Student: The target is cystatin-B, a small inhibitor of cysteine proteases. The site spans several of its strands and neighbouring loops, and the binder is a nanobody.

Target sequence: MSDVICGGWSKTKKADEQTQKICENVKNQVEKEPQKNYAEFHAVEYRSQVVAGINYLIKVHVGGTNYLHLMVLHELPCNAGQEVVTGVQEHHHKDDPLVPF

Starting nanobody: QVQLVESGGGLVQAGGSLRLSCAASGSISDLYSIGWYRQAPGKQREVVATSYSDGSTGYADSVKGRFTISRDNDKNTVDLQMNNLKPEDTADYYCRAIELLRGRGAKFYWGQGTQVTVSS

A model of the two together, with the target as the first chain:
Amino acid sequence: MSDVICGGWSKTKKADEQTQKICENVKNQVEKEPQKNYAEFHAVEYRSQVVAGINYLIKVHVGGTNYLHLMVLHELPCNAGQEVVTGVQEHHHKDDPLVPF
Amino acid sequence: QVQLVESGGGLVQAGGSLRLSCAASGSISDLYSIGWYRQAPGKQREVVATSYSDGSTGYADSVKGRFTISRDNDKNTVDLQMNNLKPEDTADYYCRAIELLRGRGAKFYWGQGTQVTVSS
Repeated sequence: MSDVICGGWSKTKKADEQTQKICENVKNQVEKEPQKNYAEFHAVEYRSQVVAGINYLIKVHVGGTNYLHLMVLHELPCNAGQEVVTGVQEHHHKDDPLVPF
Repeated sequence: QVQLVESGGGLVQAGGSLRLSCAASGSISDLYSIGWYRQAPGKQREVVATSYSDGSTGYADSVKGRFTISRDNDKNTVDLQMNNLKPEDTADYYCRAIELLRGRGAKFYWGQGTQVTVSS
């Protein structure tokens, strides 16, 4: 993907295999809240931002009409390349735009 | 532990300018990020501008070109210069910091907020 802008957010793109892998890597962090256990966790769309690592904003389908918006930081390799959930918004719908939070 | 205190909010006419300041009780140089968020009545909180530890900055599309974030590591402050204000910029503005932990995790710090009202 060559449209990532340093400091800026990319346009919304379709999720790909890498996006889904990011989602699976952070699923347990998202489910840390009591009463969360998502049977479906499918990345649909994303935006990215290159700043001290890469921030991802991902739309995740979790069943029915329910979607999450996730903020995930992928740290630079010099910081062990960790993926950290920095925010979760629940109760989104399919056509809700991805707005960084 | 870091405490964040915002100041500089108020009432301003559309087209005007306002400068917000976030004062931290401790060093900000080791934080992953520190920046400004806003929440308008009935809307979800959104990021406005962020200063990152590598010196880079990020801006929401809606404020790019109008707002400028700046940090002062010596004073432990992060300011948001807001120019060409519009009524849709009306919101509570919050300072937020992220400290990355060893292992998987982060600490989040929030200020109490400062109100900005832009009259039409």

How do they meet?

Tutor: All structures and binding changes here come from computational prediction, not laboratory measurement. Numbering runs sequentially along each chain, with no antibody scheme.

The binder's Tyr32 in CDR1, with Tyr52 and Asp54 in CDR2, surrounds the target loop carrying Val51 and Ala52. CDR3 lies across target Leu73, Glu75 and Thr86, while the framework meets target Gln89, His92, Pro100 and Phe101. Each step edits the incumbent, the best design so far, and is judged against it.

Student: What happens with D54N and S56T?

Tutor: The pair is predicted to be helpful and is carried forward. In CDR2, Asn54 rests against target Ala52 as aspartate does, but its hydrogen bond moves from the backbone of Ala52 to that of Val51. Thr56, a methyl larger than serine, turns a glancing contact with Val51 into packing. Binder Tyr32 switches its hydrogen bond from Val51 to Ala52, and the backbone of binder Arg45 gains one to target Gln89. A closer fit around the loop may explain the gain, though neither edit can be credited alone.

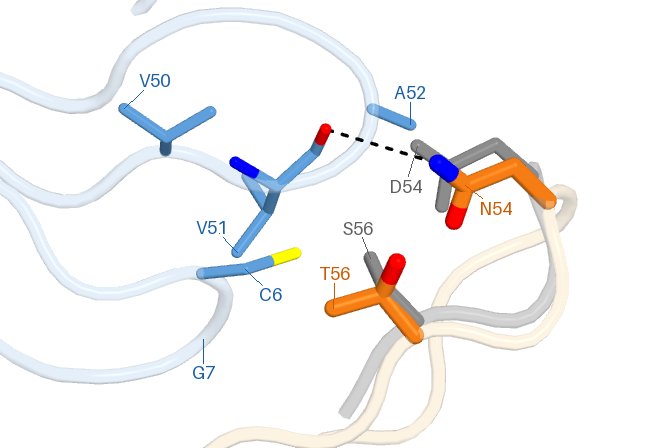
D54N and S56T near target Cys6, Val51 and Ala52, with old side chains gray, new ones orange and target residues blue. Here and below, any dashes link polar atoms that lie close in one sampled model; some don't hold up in repeat predictions, and the text doesn't count them.

Student: And T57I?

Tutor: It is predicted to be advantageous and joins the incumbent. This CDR2 side chain becomes more hydrophobic, but both versions only graze target Gly7, so the contacts do not explain the gain.

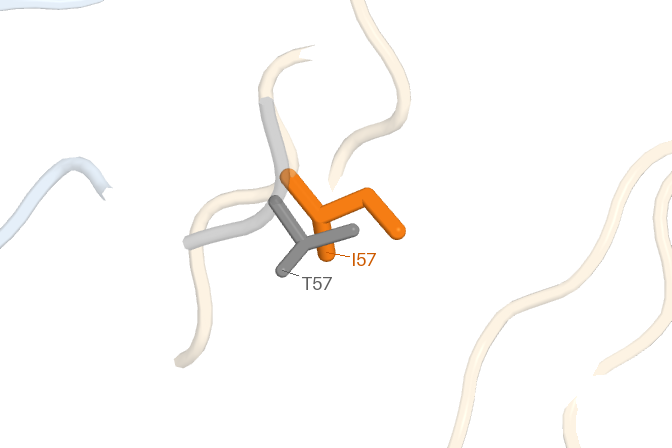
T57I, with no target residue close enough to be drawn.

Student: What about Y52S with L100F?

Tutor: This step is predicted to be very damaging. In the incumbent, Tyr52 lies against target Val51 and Ala52 and hydrogen-bonds to Asn55, while Leu100 in CDR3 covers target Leu73 and Glu75. The variant cannot be placed reliably on the target. Serine lacks tyrosine's ring and reach, and phenylalanine may fit poorly in leucine's space; either could be responsible.

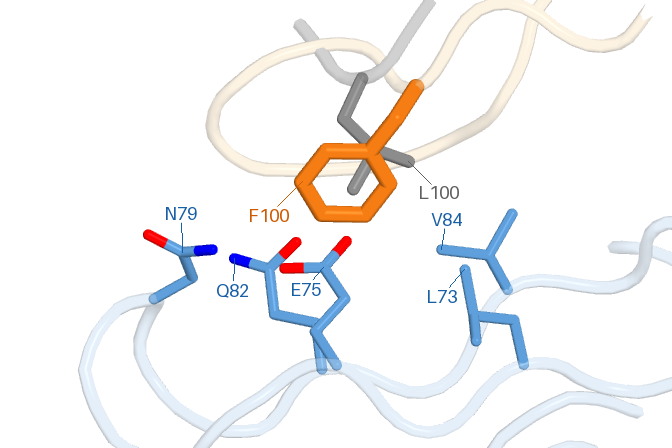
L100F near target Leu73, Glu75 and Val84.

Student: How do G58Y and G103V fare?

Tutor: They are predicted to be very harmful. Gly58 in CDR2 skims target Gly7 and Gln49, whereas tyrosine reaches Trp9. In CDR3, Gly103 brushes target Gln82, and valine finds no steady partner. Meanwhile, the framework loses Gln44's packing and Arg45's backbone hydrogen bond with target Gln89, plus Val47's backbone bond to target Pro100. The new aromatic contact seems poor compensation.

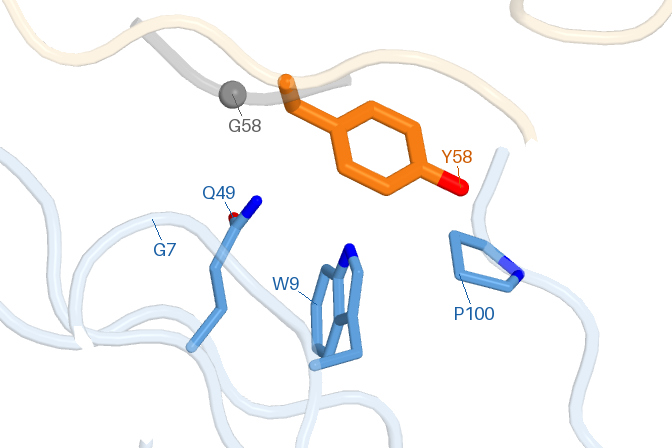
G58Y near target Gly7, Trp9, Gln49 and Pro100.

Student: What do I98Q and L100W do?

Tutor: Together they are predicted to be severely damaging. The incumbent's Ile98 sits on target Thr86 and its Leu100 on Leu73 and Glu75, but the variant has no dependable binding arrangement. A polar amide and a bulky indole may suit this patch less well than two aliphatic side chains.

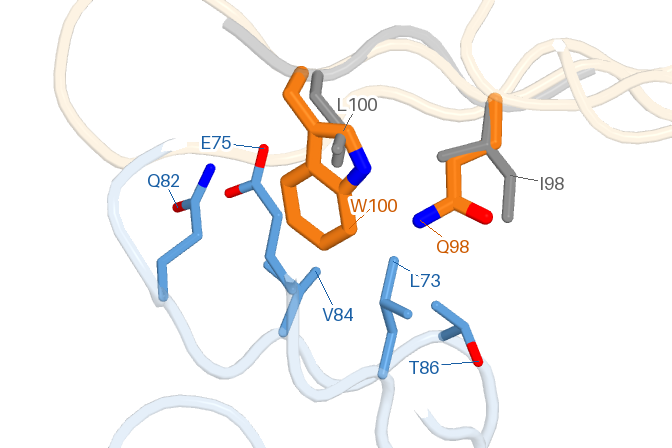
I98Q and L100W laid onto the earlier design's pose, near target Leu73, Glu75 and Thr86.

Student: And Y32V with F108M?

Tutor: That pair is predicted to be very harmful. Binder Tyr32 contacts target Ala52 and Leu73 and hydrogen-bonds to Ala52's backbone, while Phe108 in CDR3 leans on target Thr86. With both rings gone, the binder's placement is uncertain. Valine cannot supply tyrosine's side-chain hydrogen bond, though losing phenylalanine may matter too.

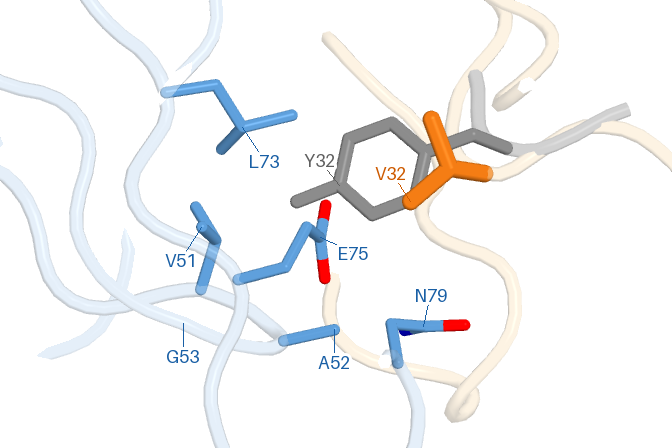
Y32V near target Val51, Ala52 and Leu73.

Student: What comes of R104Y and A106V?

Tutor: These CDR3 edits are predicted to be strongly damaging. The incumbent's Arg104 and Ala106 only brush target Gln82 and Val84, respectively. Tyr104 settles against target Ala80 and Gln82, and Val106 against Val84, but the binder shifts and its Gly105 loses a backbone hydrogen bond to Gln82. The extra packing may come at the cost of the loop's seating.

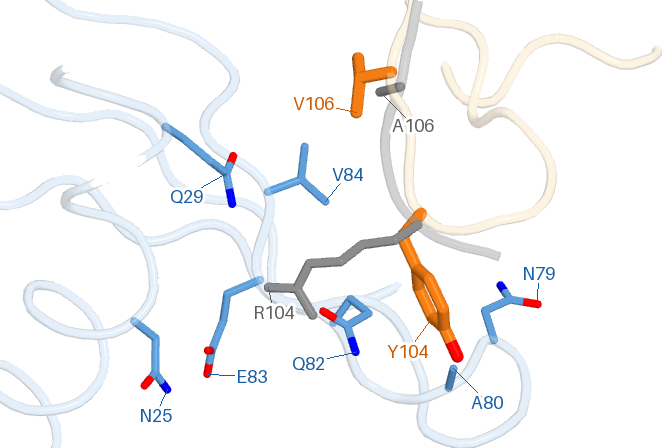
R104Y and A106V near target Ala80, Gln82 and Val84.

Student: What about T56V and A106G?

Tutor: This step is predicted to be helpful, and both edits enter the incumbent. Val56 replaces threonine's hydroxyl with a methyl, keeping target Val51 and adding Cys6, which plausibly suits these nonpolar neighbours. Gly106, like alanine, hardly meets target Val84, but binder Leu101 gains a backbone hydrogen bond to target Gln82. Glycine may let CDR3 settle, although the two contributions cannot be separated.

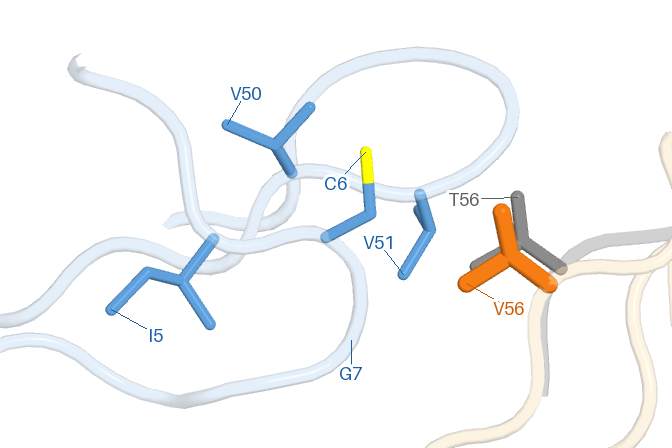
T56V near target Ile5, Cys6 and Val51.

Student: How about Y32L with V56F?

Tutor: The combination is predicted to be very harmful, leaving no trustworthy placement. Leucine lacks the hydroxyl that links binder Tyr32 to target Ala52's backbone, and phenylalanine may overfill the space Val56 occupies beside target Cys6 and Val51.

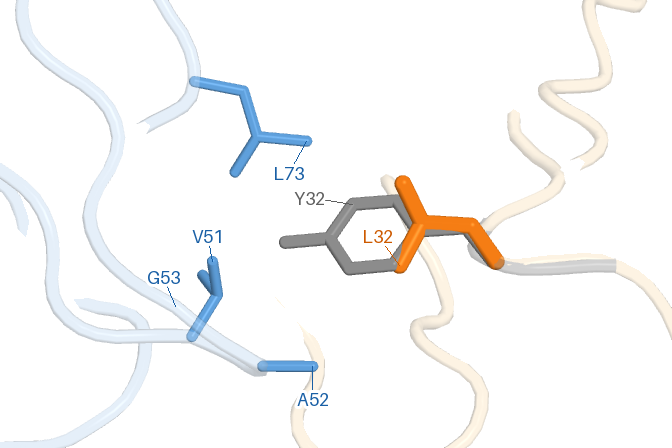
Y32L laid onto the earlier design's pose, near target Ala52 and Leu73.

Student: What does G58R do alone?

Tutor: It is predicted to be severely damaging. Binder Gly58 makes only faint contact with target Gly7 and Gln49, yet with arginine no convincing complex emerges. There may be no room for a long, charged side chain, or CDR2 may need glycine's backbone freedom. Both ideas also fit the earlier tyrosine variant.

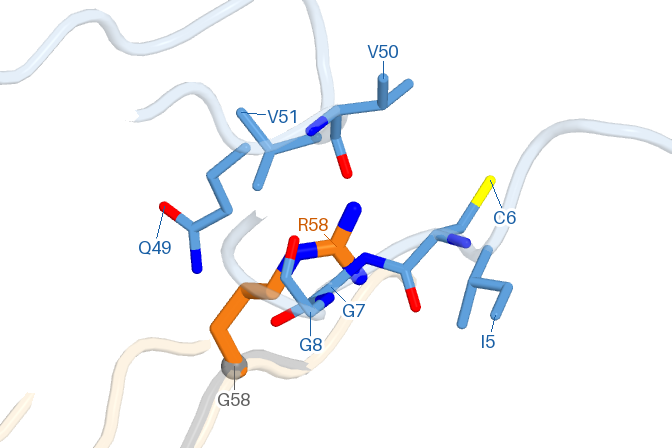
G58R laid onto the earlier design's pose, near target Gly7 and Gln49.

Student: And G105P?

Tutor: This edit is predicted to be harmful. Binder Gly105 makes a backbone hydrogen bond to target Gln82; proline instead lies against target Leu73 and Glu75. Binder Arg104 gains a salt bridge to Glu75, and Tyr52 gains packing with target Ala52. However, binder Leu100 loses Leu73 and Glu75, and Ile98 loses target Thr86. The rigid proline seems to rearrange CDR3 at the expense of its existing packing.

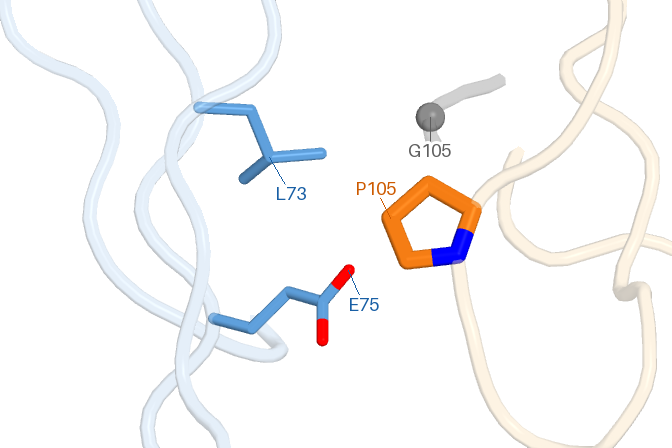
G105P near target Leu73 and Glu75, with the old binder laid onto the new pose.

Student: What happens with N54P?

Tutor: It is predicted to be very damaging. Binder Asn54 hydrogen-bonds to target Val51's backbone and rests on Ala52, whereas proline merely grazes Ala52. Binder Tyr52 gains a hydrogen bond to target Gln49, but Tyr32 loses both its bond and its packing with Ala52, and Leu100 loses target Glu75. Proline probably disturbs its neighbours as well as removing a polar contact.

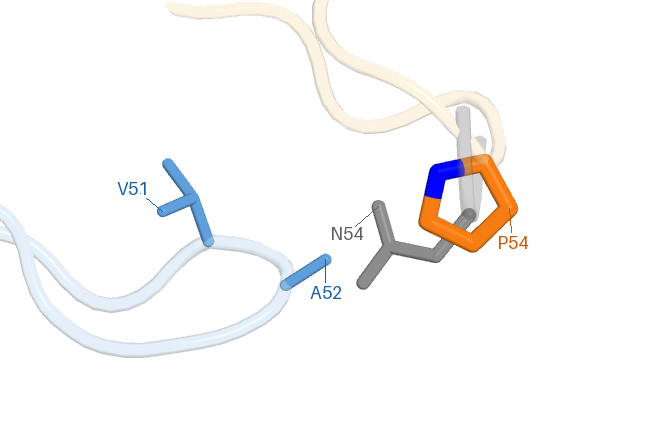
N54P beside target Val51 and Ala52.

Student: How do I98V and G103M fare?

Tutor: They are predicted to be very harmful, and the variant's position is unresolved. Valine shortens the side chain covering target Thr86, while methionine replaces a flexible glycine near target Gln82. Either might unsettle CDR3.

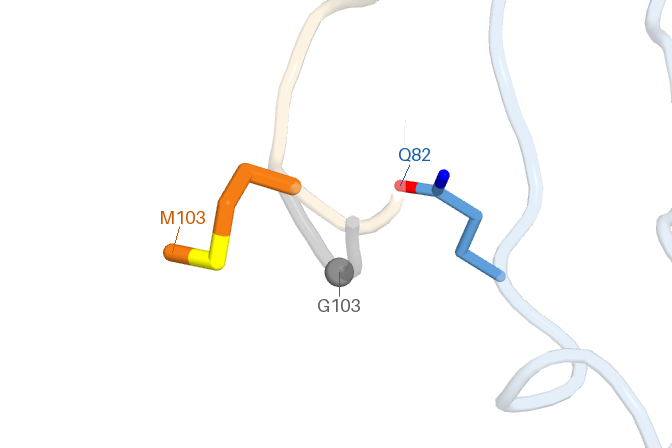
G103M laid onto the earlier design's pose, near target Gln82.

Student: What about Y59L with I98F?

Tutor: This step is predicted to be damaging. Position 59 in CDR2 skims target Gly7 either way, and Phe98 keeps isoleucine's contact with target Thr86. Binder Asp61 gains a salt bridge to target Arg47, but binder Arg96 loses its hydrogen bond to Thr86's backbone, perhaps because the larger ring crowds it.

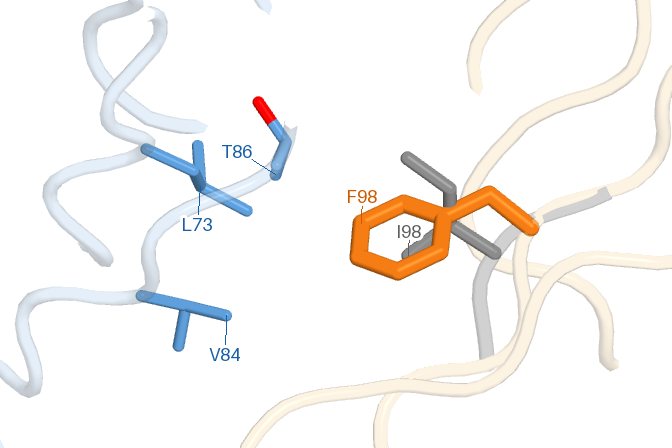
I98F near target Leu73, Val84 and Thr86.

Student: And I98E with G106F?

Tutor: The pair is predicted to be strongly harmful. Glu98 largely gives up isoleucine's contact with target Thr86, while Phe106 spreads over target Val84, Val85 and Thr86, far beyond glycine's reach. Binder Asp61 pairs with target Arg47, and binder Arg104 leans on target Gln82. Yet binder Leu100 leaves target Leu73, and Leu101 and Gly105 lose their backbone bonds to Gln82. Those losses apparently outweigh the additions.

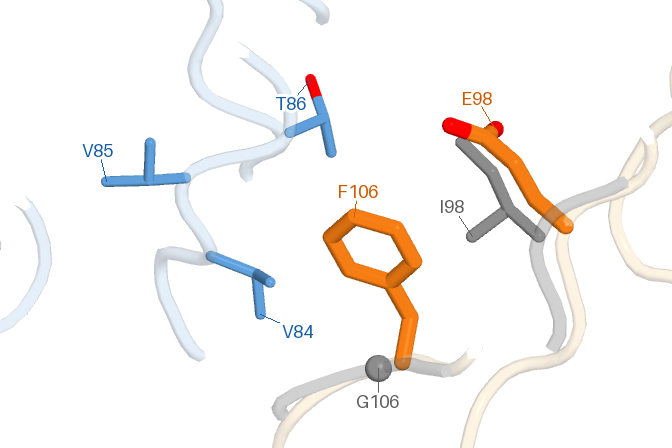
G106F and I98E near target Val84, Val85 and Thr86.

Student: What comes of G58R with G105A?

Tutor: This is predicted to be very damaging, with no reliable complex to inspect. The edits replace the glycine near target Gly7 and Gln49 and the one bonded to target Gln82. Since G58R alone has a similar outcome, little can be inferred about alanine.

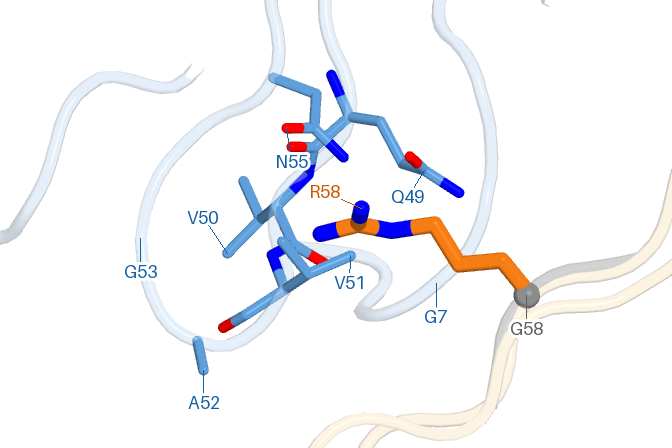
G58R laid onto the earlier design's pose, near target Gly7, Gln49 and Val51.

Student: How about N54D and Y59V?

Tutor: Together they are predicted to be very harmful. Asp54 keeps the packing with target Ala52 but moves the hydrogen bond from Val51's backbone back to Ala52's. Val59, like tyrosine, scarcely reaches target Gly7. Over in CDR3, Leu101 and Gly105 lose their backbone bonds to target Gln82. This fits a preference for asparagine at 54, though neither comparison with aspartate isolates it.

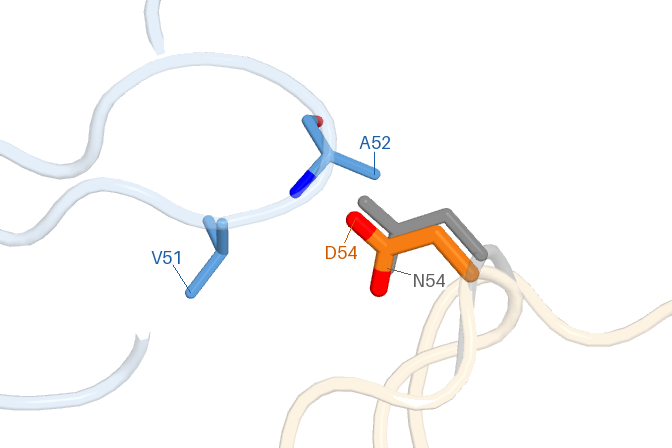
N54D beside target Val51 and Ala52.

Student: Which design comes out best?

Tutor: The incumbent carrying D54N, S56V (by way of threonine), T57I and A106G, which is predicted to bind far better than the start.

Final nanobody: QVQLVESGGGLVQAGGSLRLSCAASGSISDLYSIGWYRQAPGKQREVVATSYSNGVIGYADSVKGRFTISRDNDKNTVDLQMNNLKPEDTADYYCRAIELLRGRGGKFYWGQGTQVTVSS

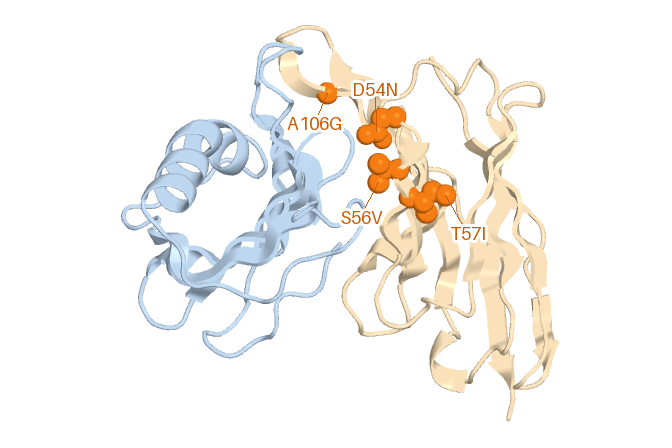
The whole final complex, with the target pale blue, the binder pale orange and side chains that differ from the start as orange spheres.

Student: So what does this target want from a binder?

Tutor: Around target Val51 and Ala52, the predictions favor binder side chains that both pack and hydrogen-bond: Tyr32, Tyr52 and Asn54. They also favor a compact, nonpolar Val56 and, for unclear reasons, Ile57.

In CDR3, they favor aliphatic Ile98 and aromatic Phe108 on target Thr86, Arg96 bonding to that residue's backbone, and Leu100 on target Leu73 and Glu75. A glycine-rich stretch appears to help the backbones of binder Leu101, Arg104 and Gly105 reach target Gln82. Framework Tyr37, Gln44, Arg45 and Val47 complete the interface against target Gln89, Pro100 and Phe101.

The predictions disfavor bulk at binder position 58 and proline at 54 or 105. Paired edits also caution against replacing Tyr32, Tyr52, Ile98 or Leu100, or enlarging 103 or 106. Above all, they favor added packing that leaves the network of backbone hydrogen bonds in place.